A nanobody against a sigma-70 region 4 domain protein

Our starting design is a nanobody modelled against a largely helical target, an RNA polymerase sigma-70 region 4 domain-containing protein from an Oscillospiraceae bacterium. Everything said here about binding, structures and outcomes alike, comes from computation rather than measurement.

The target sequence: MDKQEQKKQYLSAYLLQEAKIERLKRMIDKNPANEKLYKEYIEKSQKIRTEIEEKISAVDDELLSELLFQKYVFGHTLEQVGYIINYSKRQTERLHRKALEKLIL

The starting nanobody, numbered sequentially rather than by an antibody scheme: QVQLVESGGGLVQAEGSLRLSCLVSGDVPSIVLLGWYRQAPGKQREFVARIFSPRAISYADSVRGRFTISKDNSKKTLYLQMGSLQPEDTAVYYCRLLSKEVYWGQGTQVTVSS

This is the structural model for those sequences.
């Protein structure tokens, strides 16, 4: 797996962890007796999200860091990102590749 | 709906300080990226600072070391502490909230005289 794909896979975990946390919260509501166990899983998932947030924020270019937040934390498509940052879809695709290059895992 | 209301702008002498506030109200999502942008006369709006969490903060190079972004979740308020102000910091300052959608405040004028 090349470096770009590894970085995309790493960042894509953010929304997966968000969905897991929401499911675990619903499981607590349904089965309060298991609350302690489910909270432990939630904390593990929160740590993963926090690490990703910090890595994105550390990208040394405010536009590129912004793009990664939009795509991987807020779930925007690259088309939506381009609309918000005022770039064409093709330009935004180039910026996405550049952002992944600058991301340090 | 999310509303952003900015305050704290004004006229200040060079080397002075101001603190901007942005009150966030409405149906505020739990995950948000908050930031400050500014627009000087005749220029495009530019990034100043943003905060996702206390450990995920970014500044424009032009304000690093002089400005501090922070938030108070209990008061639902975003702050920008501006120190060592210079005439080139003169601009309308905007609060922005990014979530699934983008929200902007009305802007607050900061004028730095020499």
């Amino acid at each position: 797996m090349d470096k770009q794909e590894q970085k995309k896979q790493y960042l894509s975990a953010y929304l997966l962890q968000e969905a897991k946390i929401e499911r675990l919260k619903r499981m607590i509501d349904k089965n309060p007796a298991n609350e302690k166990l489910y909270k432990e899983y939630i904390e593990k998932s929160q740590k993963i999200r926090t690490e990703i947030e910090e890595k994105i924020s550390a990208v040394d270019d405010e536009l590129l860091s912004e793009l990664l937040f939009q795509k991987y934390v807020f779930g925007h498509t690259l088309e939506q990102v381009g609309y918000i940052i005022n770039y064409s879809k093709r330009q935004t695709e180039r910026l996405h590749r550049k952002a992944l290059e600058k991301l340090i895992l | 709906q999310v509303q952003l209301v900015e305050s704290g702008g004004g006229l200040v002498q060079a080397e002075g300080s101001l603190r901007l506030s942005c009150l966030v109200s409405g149906d505020v999502p739990s995950i948000v990226l908050l930031g400050w942008y500014r627009q000087a006369p005749g220029k495009q709006r530019e990034f100043v600072a943003r905060i996702f969490s206390p450990r995920a903060i970014s500044y424009a190079d032009s304000v690093r070391g002089r400005f501090t972004i922070s938030k108070d979740n209990s008061k639902k308020t975003l702050y920008l502490q501006m120190g060592s102000l210079q005439p080139e910091d003169t601009a309308v300052y905007y609060c922005r909230l990014l979530s699934k959608e983008v929200y902007w405040g009305q802007g607050t004028q900061v004028t730095v005289s020499s």

From CDR1, Ile31 and Leu33 lie against the target's Phe74, while Phe52 in CDR2 covers the target's Glu53, Phe69 and Val73. The binder's Arg50, Arg55 and Arg96 meet the target's Glu62, Glu54 and Glu66 respectively, and the CDR3 backbone hydrogen bonds to the target's His76. Each variant is built on the current lead, the best design so far, and compared with it.

We begin in CDR1 with Leu33Met, and predicted affinity rises. Methionine touches the same target residues as leucine, Phe69 and Phe74. Its flexible chain may fit the rings more comfortably, though the contacts themselves don't explain the gain. This variant becomes the current lead.

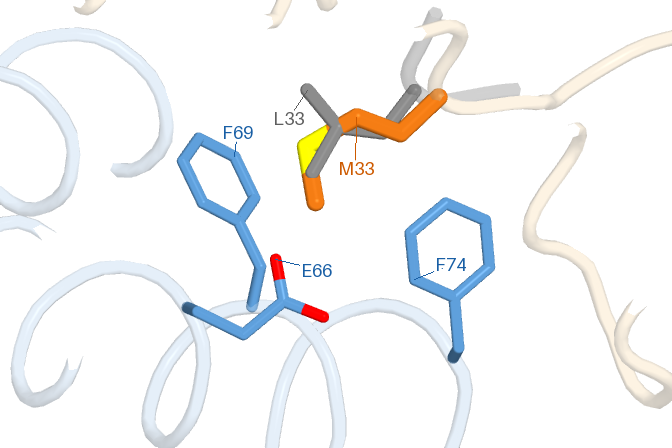
Leu33Met, with the old side chain in gray, the new one in orange and the target's Glu66, Phe69 and Phe74 in blue. Each close-up shows one of several predicted models, with close polar atoms joined by dashes; some don't hold up in repeat predictions, and the text doesn't count them.

Ser58Ala, in CDR2, scores above the current lead in the prediction. The serine hydrogen bonded to the target's Ser57 in the starting design, but only grazes it once Met33 is present. Alanine makes no lasting contact, so perhaps the hydroxyl was contributing little. We carry Ala58 forward alongside Met33.

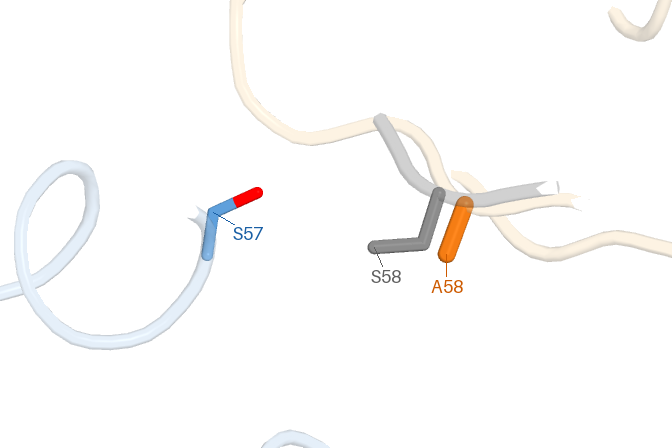
Ser58Ala beside the target's Ser57.

The next variant combines Phe52Val and Ile57Leu in CDR2 with Val102Gly in CDR3, and is predicted to bind far worse. It cannot be placed reliably on the target. Phe52 had covered the target's Glu53, Phe69, Val73 and Phe74, Ile57 had brushed its Ser57, and Val102 had rested on its Ile84. Lost hydrophobic bulk is a plausible cause, but we cannot single out an edit.

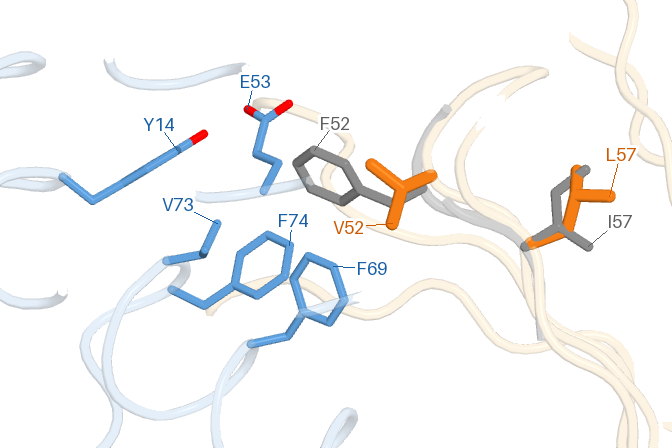
Phe52Val and Ile57Leu laid onto the earlier design's pose, with the target's Glu53, Phe69, Val73 and Phe74.

With Arg55Asp in CDR2, predicted affinity falls sharply. Arginine formed a salt bridge with the target's Glu54, whereas aspartate puts a negative charge beside it. The binder's Arg50 also loses its salt bridges to the target's Glu62 and Glu66, suggesting that repulsion unsettles the wider interface.

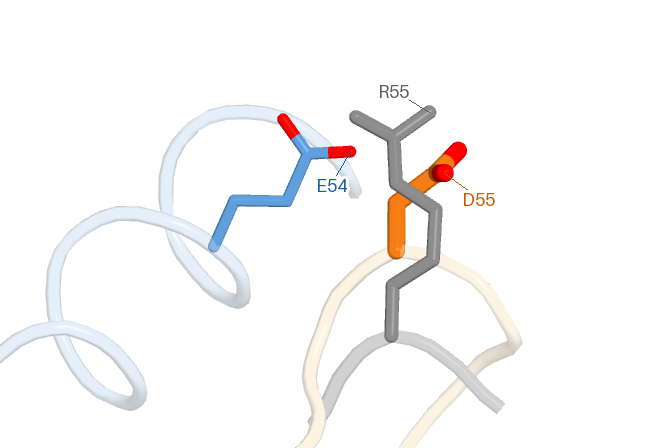
Arg55Asp next to the target's Glu54.

Leu98Tyr, in CDR3, comes out far behind in the prediction. Leucine lay against the target's Gln70 and Phe74; tyrosine keeps Phe74 but trades Gln70 for Glu66. Although Lys100 gains contact with the target's His76, Ser99 loses its backbone hydrogen bond there, and Arg50 and Phe52 lose contacts too. The ring probably fits this space poorly.

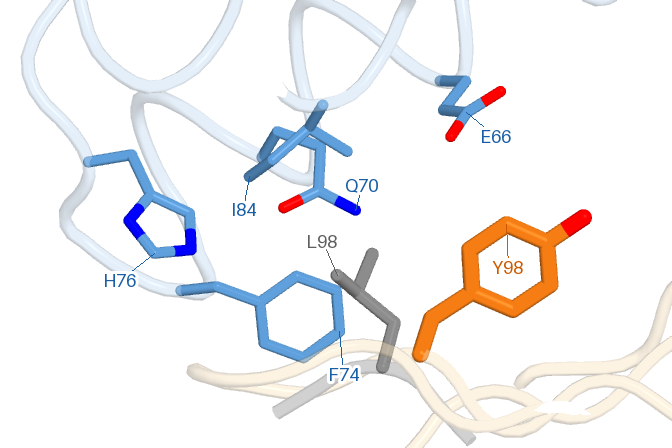
Leu98Tyr among the target's Glu66, Gln70, Phe74, His76 and Ile84.

One position along, Ser99Asp is expected to reduce affinity greatly. Serine hydrogen bonded to the target's His76 through its backbone, and with aspartate the complex has no dependable arrangement. Aspartate has the same backbone groups, so that contact alone doesn't explain the result. The charge may be unwelcome, or the loop may change shape.

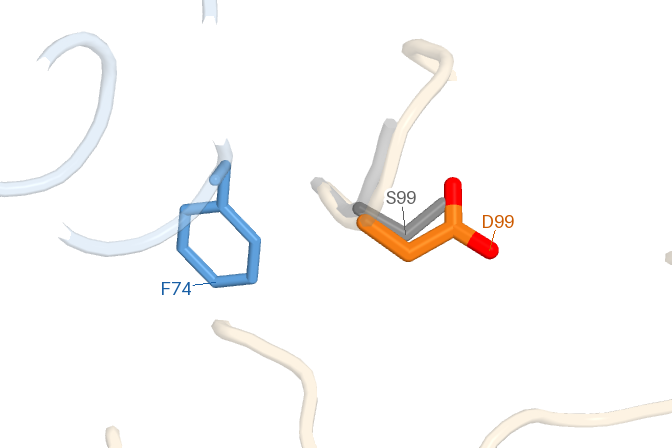
Ser99Asp laid onto the earlier design's pose, near the target's Phe74.

Lys100Asn, also in CDR3, scores far below the current lead in the prediction. Lysine's backbone hydrogen bond to the target's His76 gives way to a glancing contact. Farther off, the binder's Arg50 loses its hold on the target's Glu62 and some contact with Glu66, which hints at a shift in how the nanobody sits.

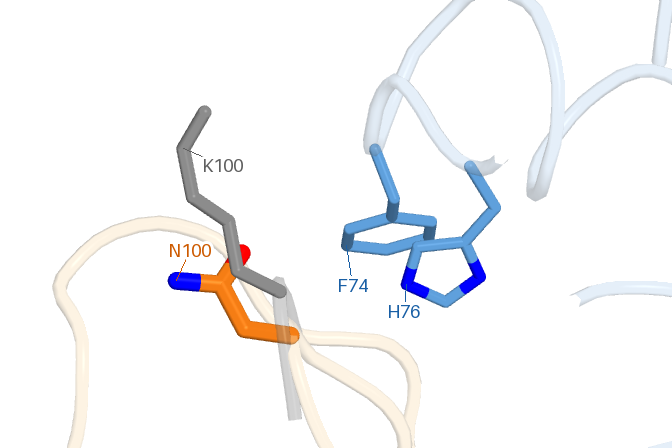
Lys100Asn with the target's Phe74 and His76.

Now take Phe52Trp, Leu98Pro and Val102Ala together: predicted affinity drops steeply. No trustworthy binding position emerges. The original residues supplied much of the contact with the target's Phe69, Val73, Phe74 and Ile84. Tryptophan could crowd the site, proline could distort CDR3, and alanine offers less surface, but these effects are inseparable here.

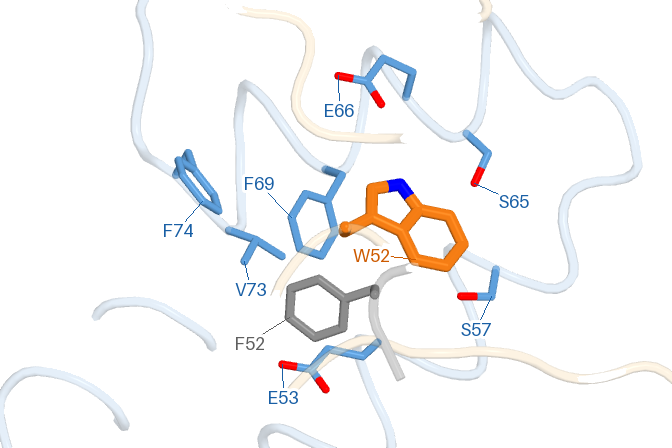
Phe52Trp with target residues including Glu53, Phe69, Val73 and Phe74.

A variant carrying Arg50Asn and Phe52Ser in CDR2, plus Arg96Met in CDR3, is predicted to bind much worse. Its placement is uncertain. Arg50 had formed salt bridges with the target's Glu62 and Glu66, and Arg96 with Glu66. Those charges disappear along with the ring covering the target's Phe69, and any of these losses could matter.

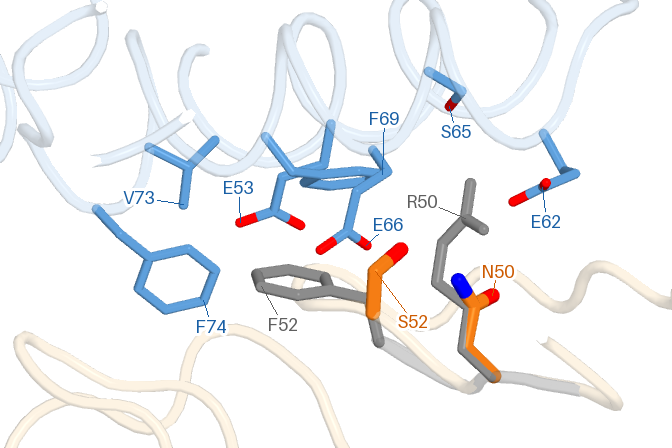
Arg50Asn and Phe52Ser laid onto the earlier design's pose, with the target's Glu62, Glu66, Phe69 and Phe74.

Arg96Ser on its own comes out far behind in the prediction. Serine is short and neutral, so it cannot replace arginine's salt bridge to the target's Glu66, and the model finds no convincing way to seat the binder. Because this edit stands alone, it is good evidence that Arg96 anchors the predicted interface.

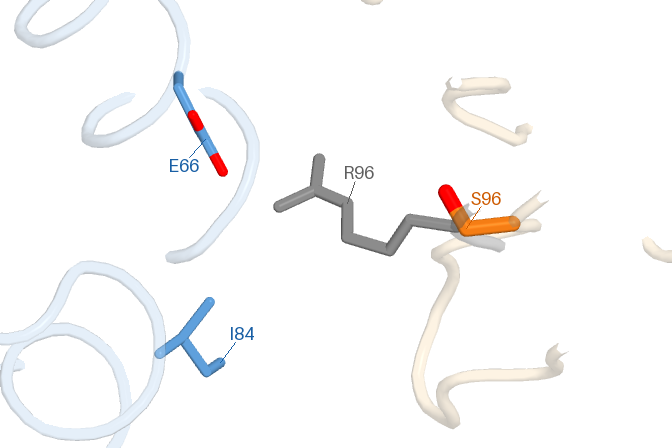
Arg96Ser near the target's Glu66 and Ile84.

Back at position 98, Leu98Val is expected to reduce affinity substantially. Valine still reaches the target's Phe74 but no longer its Gln70. Elsewhere, Ile31 leaves the target's Phe74 and Arg50 loses its salt bridges. With tyrosine and valine both faring badly, leucine's particular shape seems to matter more than hydrophobicity alone.

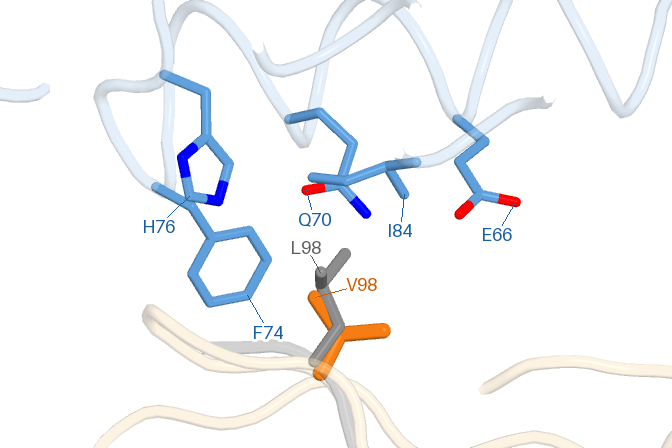
Leu98Val among the target's Glu66, Gln70, Phe74, His76 and Ile84.

For Ile57Tyr in CDR2, predicted affinity falls a long way. Isoleucine only skimmed the target's Ser57, while tyrosine makes a backbone hydrogen bond to it, and the binder's Ile31 gains contact with the target's Glu18. These gains don't explain the loss, and they remind us that added contacts need not improve a design.

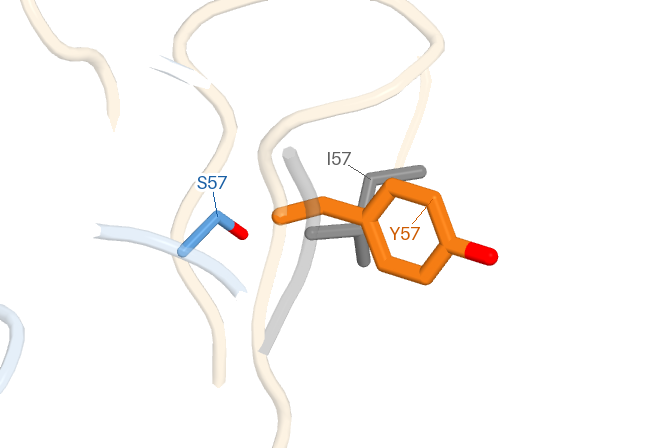
The binder's Ile57Tyr beside the target's Ser57.

Arg50Val, Arg96Lys and Val102Leu together score far below the current lead in the prediction. The binder has no well-defined position. Valine cannot reproduce Arg50's bonds to the target's Glu62, Ser65 and Glu66, lysine keeps Arg96's charge with a different geometry, and leucine adds bulk near the target's Ile84. We cannot tell whether lysine alone would serve.

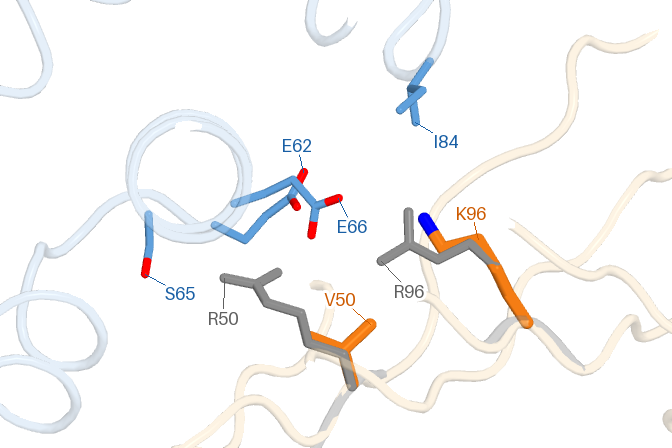
Arg50Val and Arg96Lys laid onto the earlier design's pose, with the target's Glu62, Ser65, Glu66 and Ile84.

The next variant joins Ile31Lys and Met33Leu in CDR1 with Lys100Asn in CDR3, and is predicted to bind better. Lys31 keeps isoleucine's contact with the target's Phe74, adding a salt bridge to its Glu18 and a hydrogen bond to its Val73 backbone. Leu33 touches the same rings as methionine, while Asn100 only brushes the target's His76 and Ile84. In CDR2, Arg50 loses its bonds to the target's Glu62, but Ser53 and Ala56 now meet the target's Glu53, and Arg55 its Thr50.

Lysine suits this spot chemically, with a hydrocarbon stem for the ring and a charged tip for the glutamate. Since Lys100Asn alone was unfavorable and Met33Leu undoes an earlier gain, Lys31 is the likeliest contributor, though no variant isolates it. All three edits pass into the current lead.

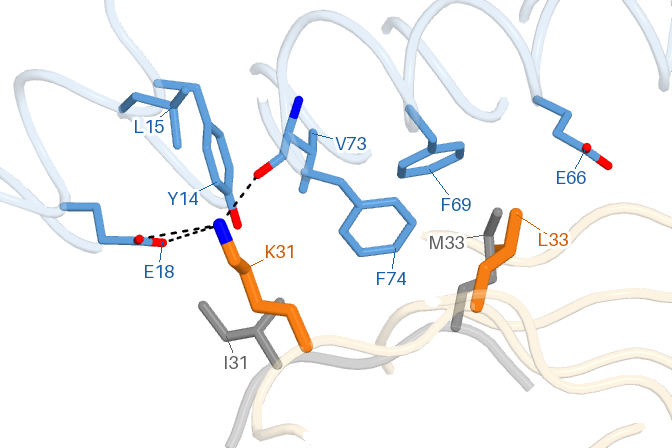
Ile31Lys and Met33Leu with target residues including Glu18, Phe69, Val73 and Phe74.

From here, Phe52Leu comes out behind in the prediction. Leucine retains the target's Glu53, Phe69 and Phe74 but loses its Val73. The binder's Lys31 shifts some contact from the target's Glu18 to Val73, and CDR3 adjusts as well. The broader aromatic ring probably fills this patch more completely.

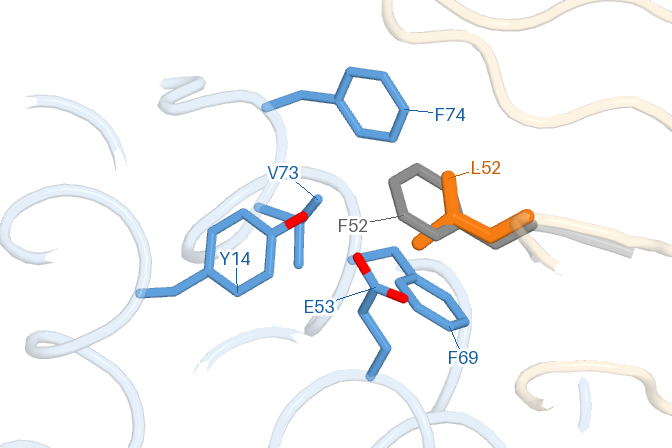
Phe52Leu against the target's Tyr14, Glu53, Phe69, Val73 and Phe74.

Arg55Thr leaves predicted affinity about the same. Arginine's salt bridge to the target's Glu54 and its contact with the target's Thr50 go, but threonine hydrogen bonds to Glu54 instead. Recalling aspartate, we can infer that this position accepts a neutral hydrogen bond donor but not a negative charge. The current lead keeps Arg55.

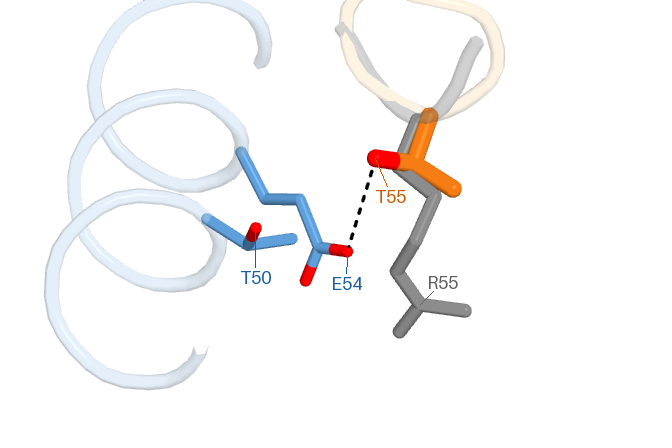
Arg55Thr beside the target's Thr50 and Glu54.

With Lys31Arg, Arg50Tyr and Leu98Asp, one in each CDR, predicted affinity falls heavily. The model cannot settle on a binding arrangement. Lys31 had paired with the target's Glu18, Arg50 had hydrogen bonded to its Ser65, and Leu98 had nestled among its Glu66, Gln70, Phe74 and Ile84. Aspartate looks ill suited to that partly acidic, partly hydrophobic space, although the other edits may contribute.

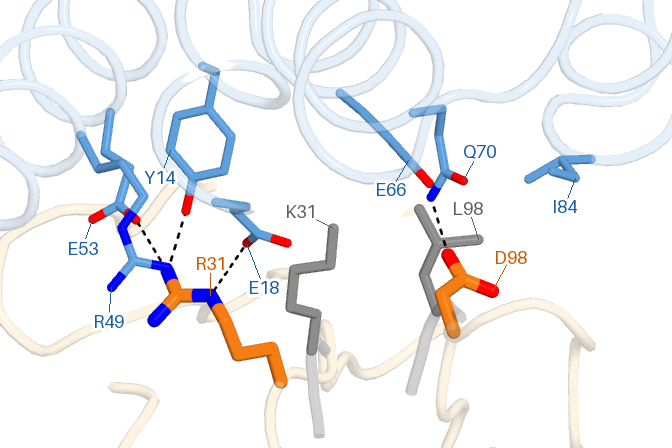
Lys31Arg and Leu98Asp with target residues including Glu18, Glu66, Gln70 and Ile84.

Arg55Lys and Ala56Asn in CDR2, combined with Leu98Asn, are expected to reduce affinity greatly. Lys55 hardly reaches the target's Glu54, arginine's former partner. Where alanine simply touched the target's Glu53, Asn56 hydrogen bonds to its backbone and to the target's Ser57. Asn98 exchanges leucine's broad packing for a hydrogen bond to the target's Gln70, and Leu33 leaves the target's Phe69. The new polar bonds apparently cannot make up for what is lost, though no edit is tested separately.

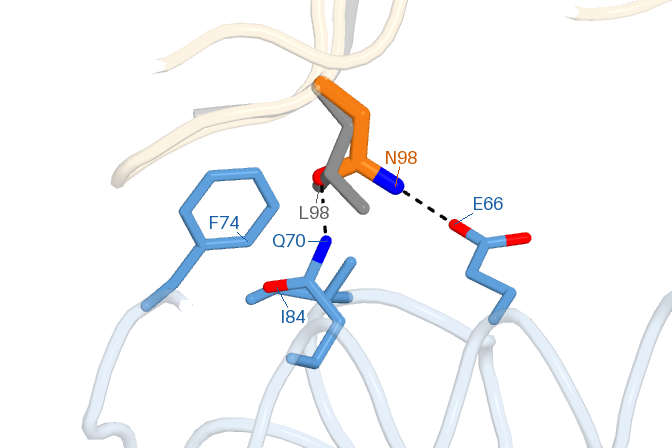
Leu98Asn among the target's Glu66, Gln70, Phe74 and Ile84.

The variant with Arg50Ser, Arg96His and Ser99Asn is predicted to bind far worse. It has no reliable placement. The replaced residues had bonded to the target's Ser65, Glu66 and His76 respectively. Histidine is shorter than arginine and mostly uncharged, so a lost salt bridge at position 96 would fit what we saw with serine, but the other edits could matter too.

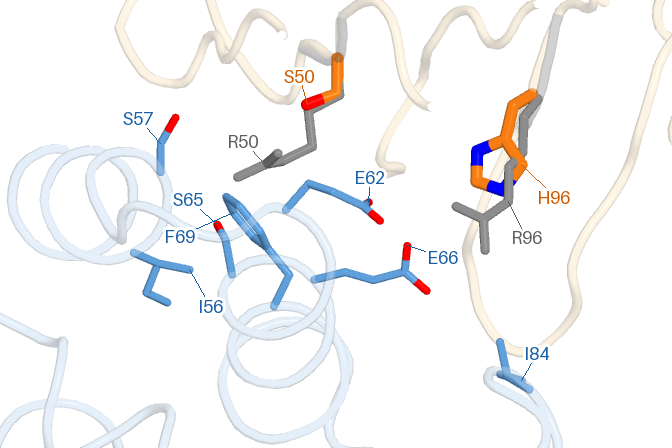
Arg50Ser and Arg96His laid onto the earlier design's pose, with target residues including Glu62, Ser65 and Glu66.

The best design overall is therefore the one carrying Ile31Lys, Ser58Ala and Lys100Asn, with position 33 back at leucine. It is predicted to bind far better than the start, and its interface is modelled with confidence.

The final sequence: QVQLVESGGGLVQAEGSLRLSCLVSGDVPSKVLLGWYRQAPGKQREFVARIFSPRAIAYADSVRGRFTISKDNSKKTLYLQMGSLQPEDTAVYYCRLLSNEVYWGQGTQVTVSS

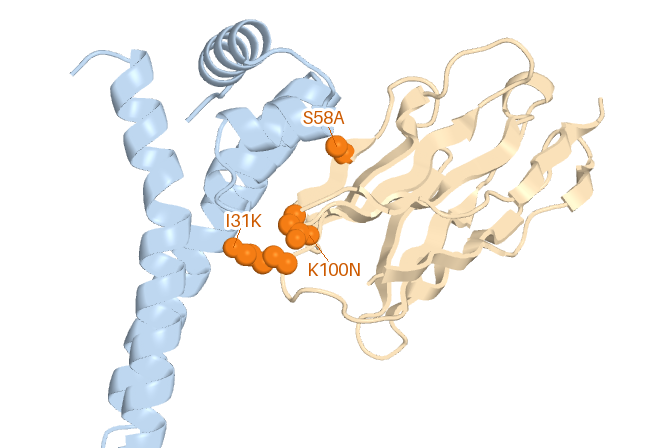
The whole final complex, with the target pale blue, the binder pale orange and the side chains that differ from the start as orange spheres.

So what does this target want? The predictions favor hydrophobic cover over its Phe69, Val73 and Phe74, supplied by phenylalanine at binder position 52, leucine at 98, and leucine or methionine at 33. Around that patch, they favor partners for the target's glutamates: arginine at 96 for Glu66, arginine or threonine at 55 for Glu54, and probably lysine at 31 for Glu18. They also favor keeping Ser99, whose backbone holds the target's His76, and Arg50, which bonds to the target's Ser65, although Arg50 was only ever changed alongside other residues.

The predictions argue against aspartate at binder positions 55 and 99, tyrosine at 57, a smaller side chain at 52 or 96, and either a larger or a smaller one at 98. Position 58 needs no hydroxyl, and asparagine at 100 fares well only in the company of the CDR1 edits. Above all, they favor keeping the hydrophobic center snug while meeting the acidic rim with positive or neutral polar side chains.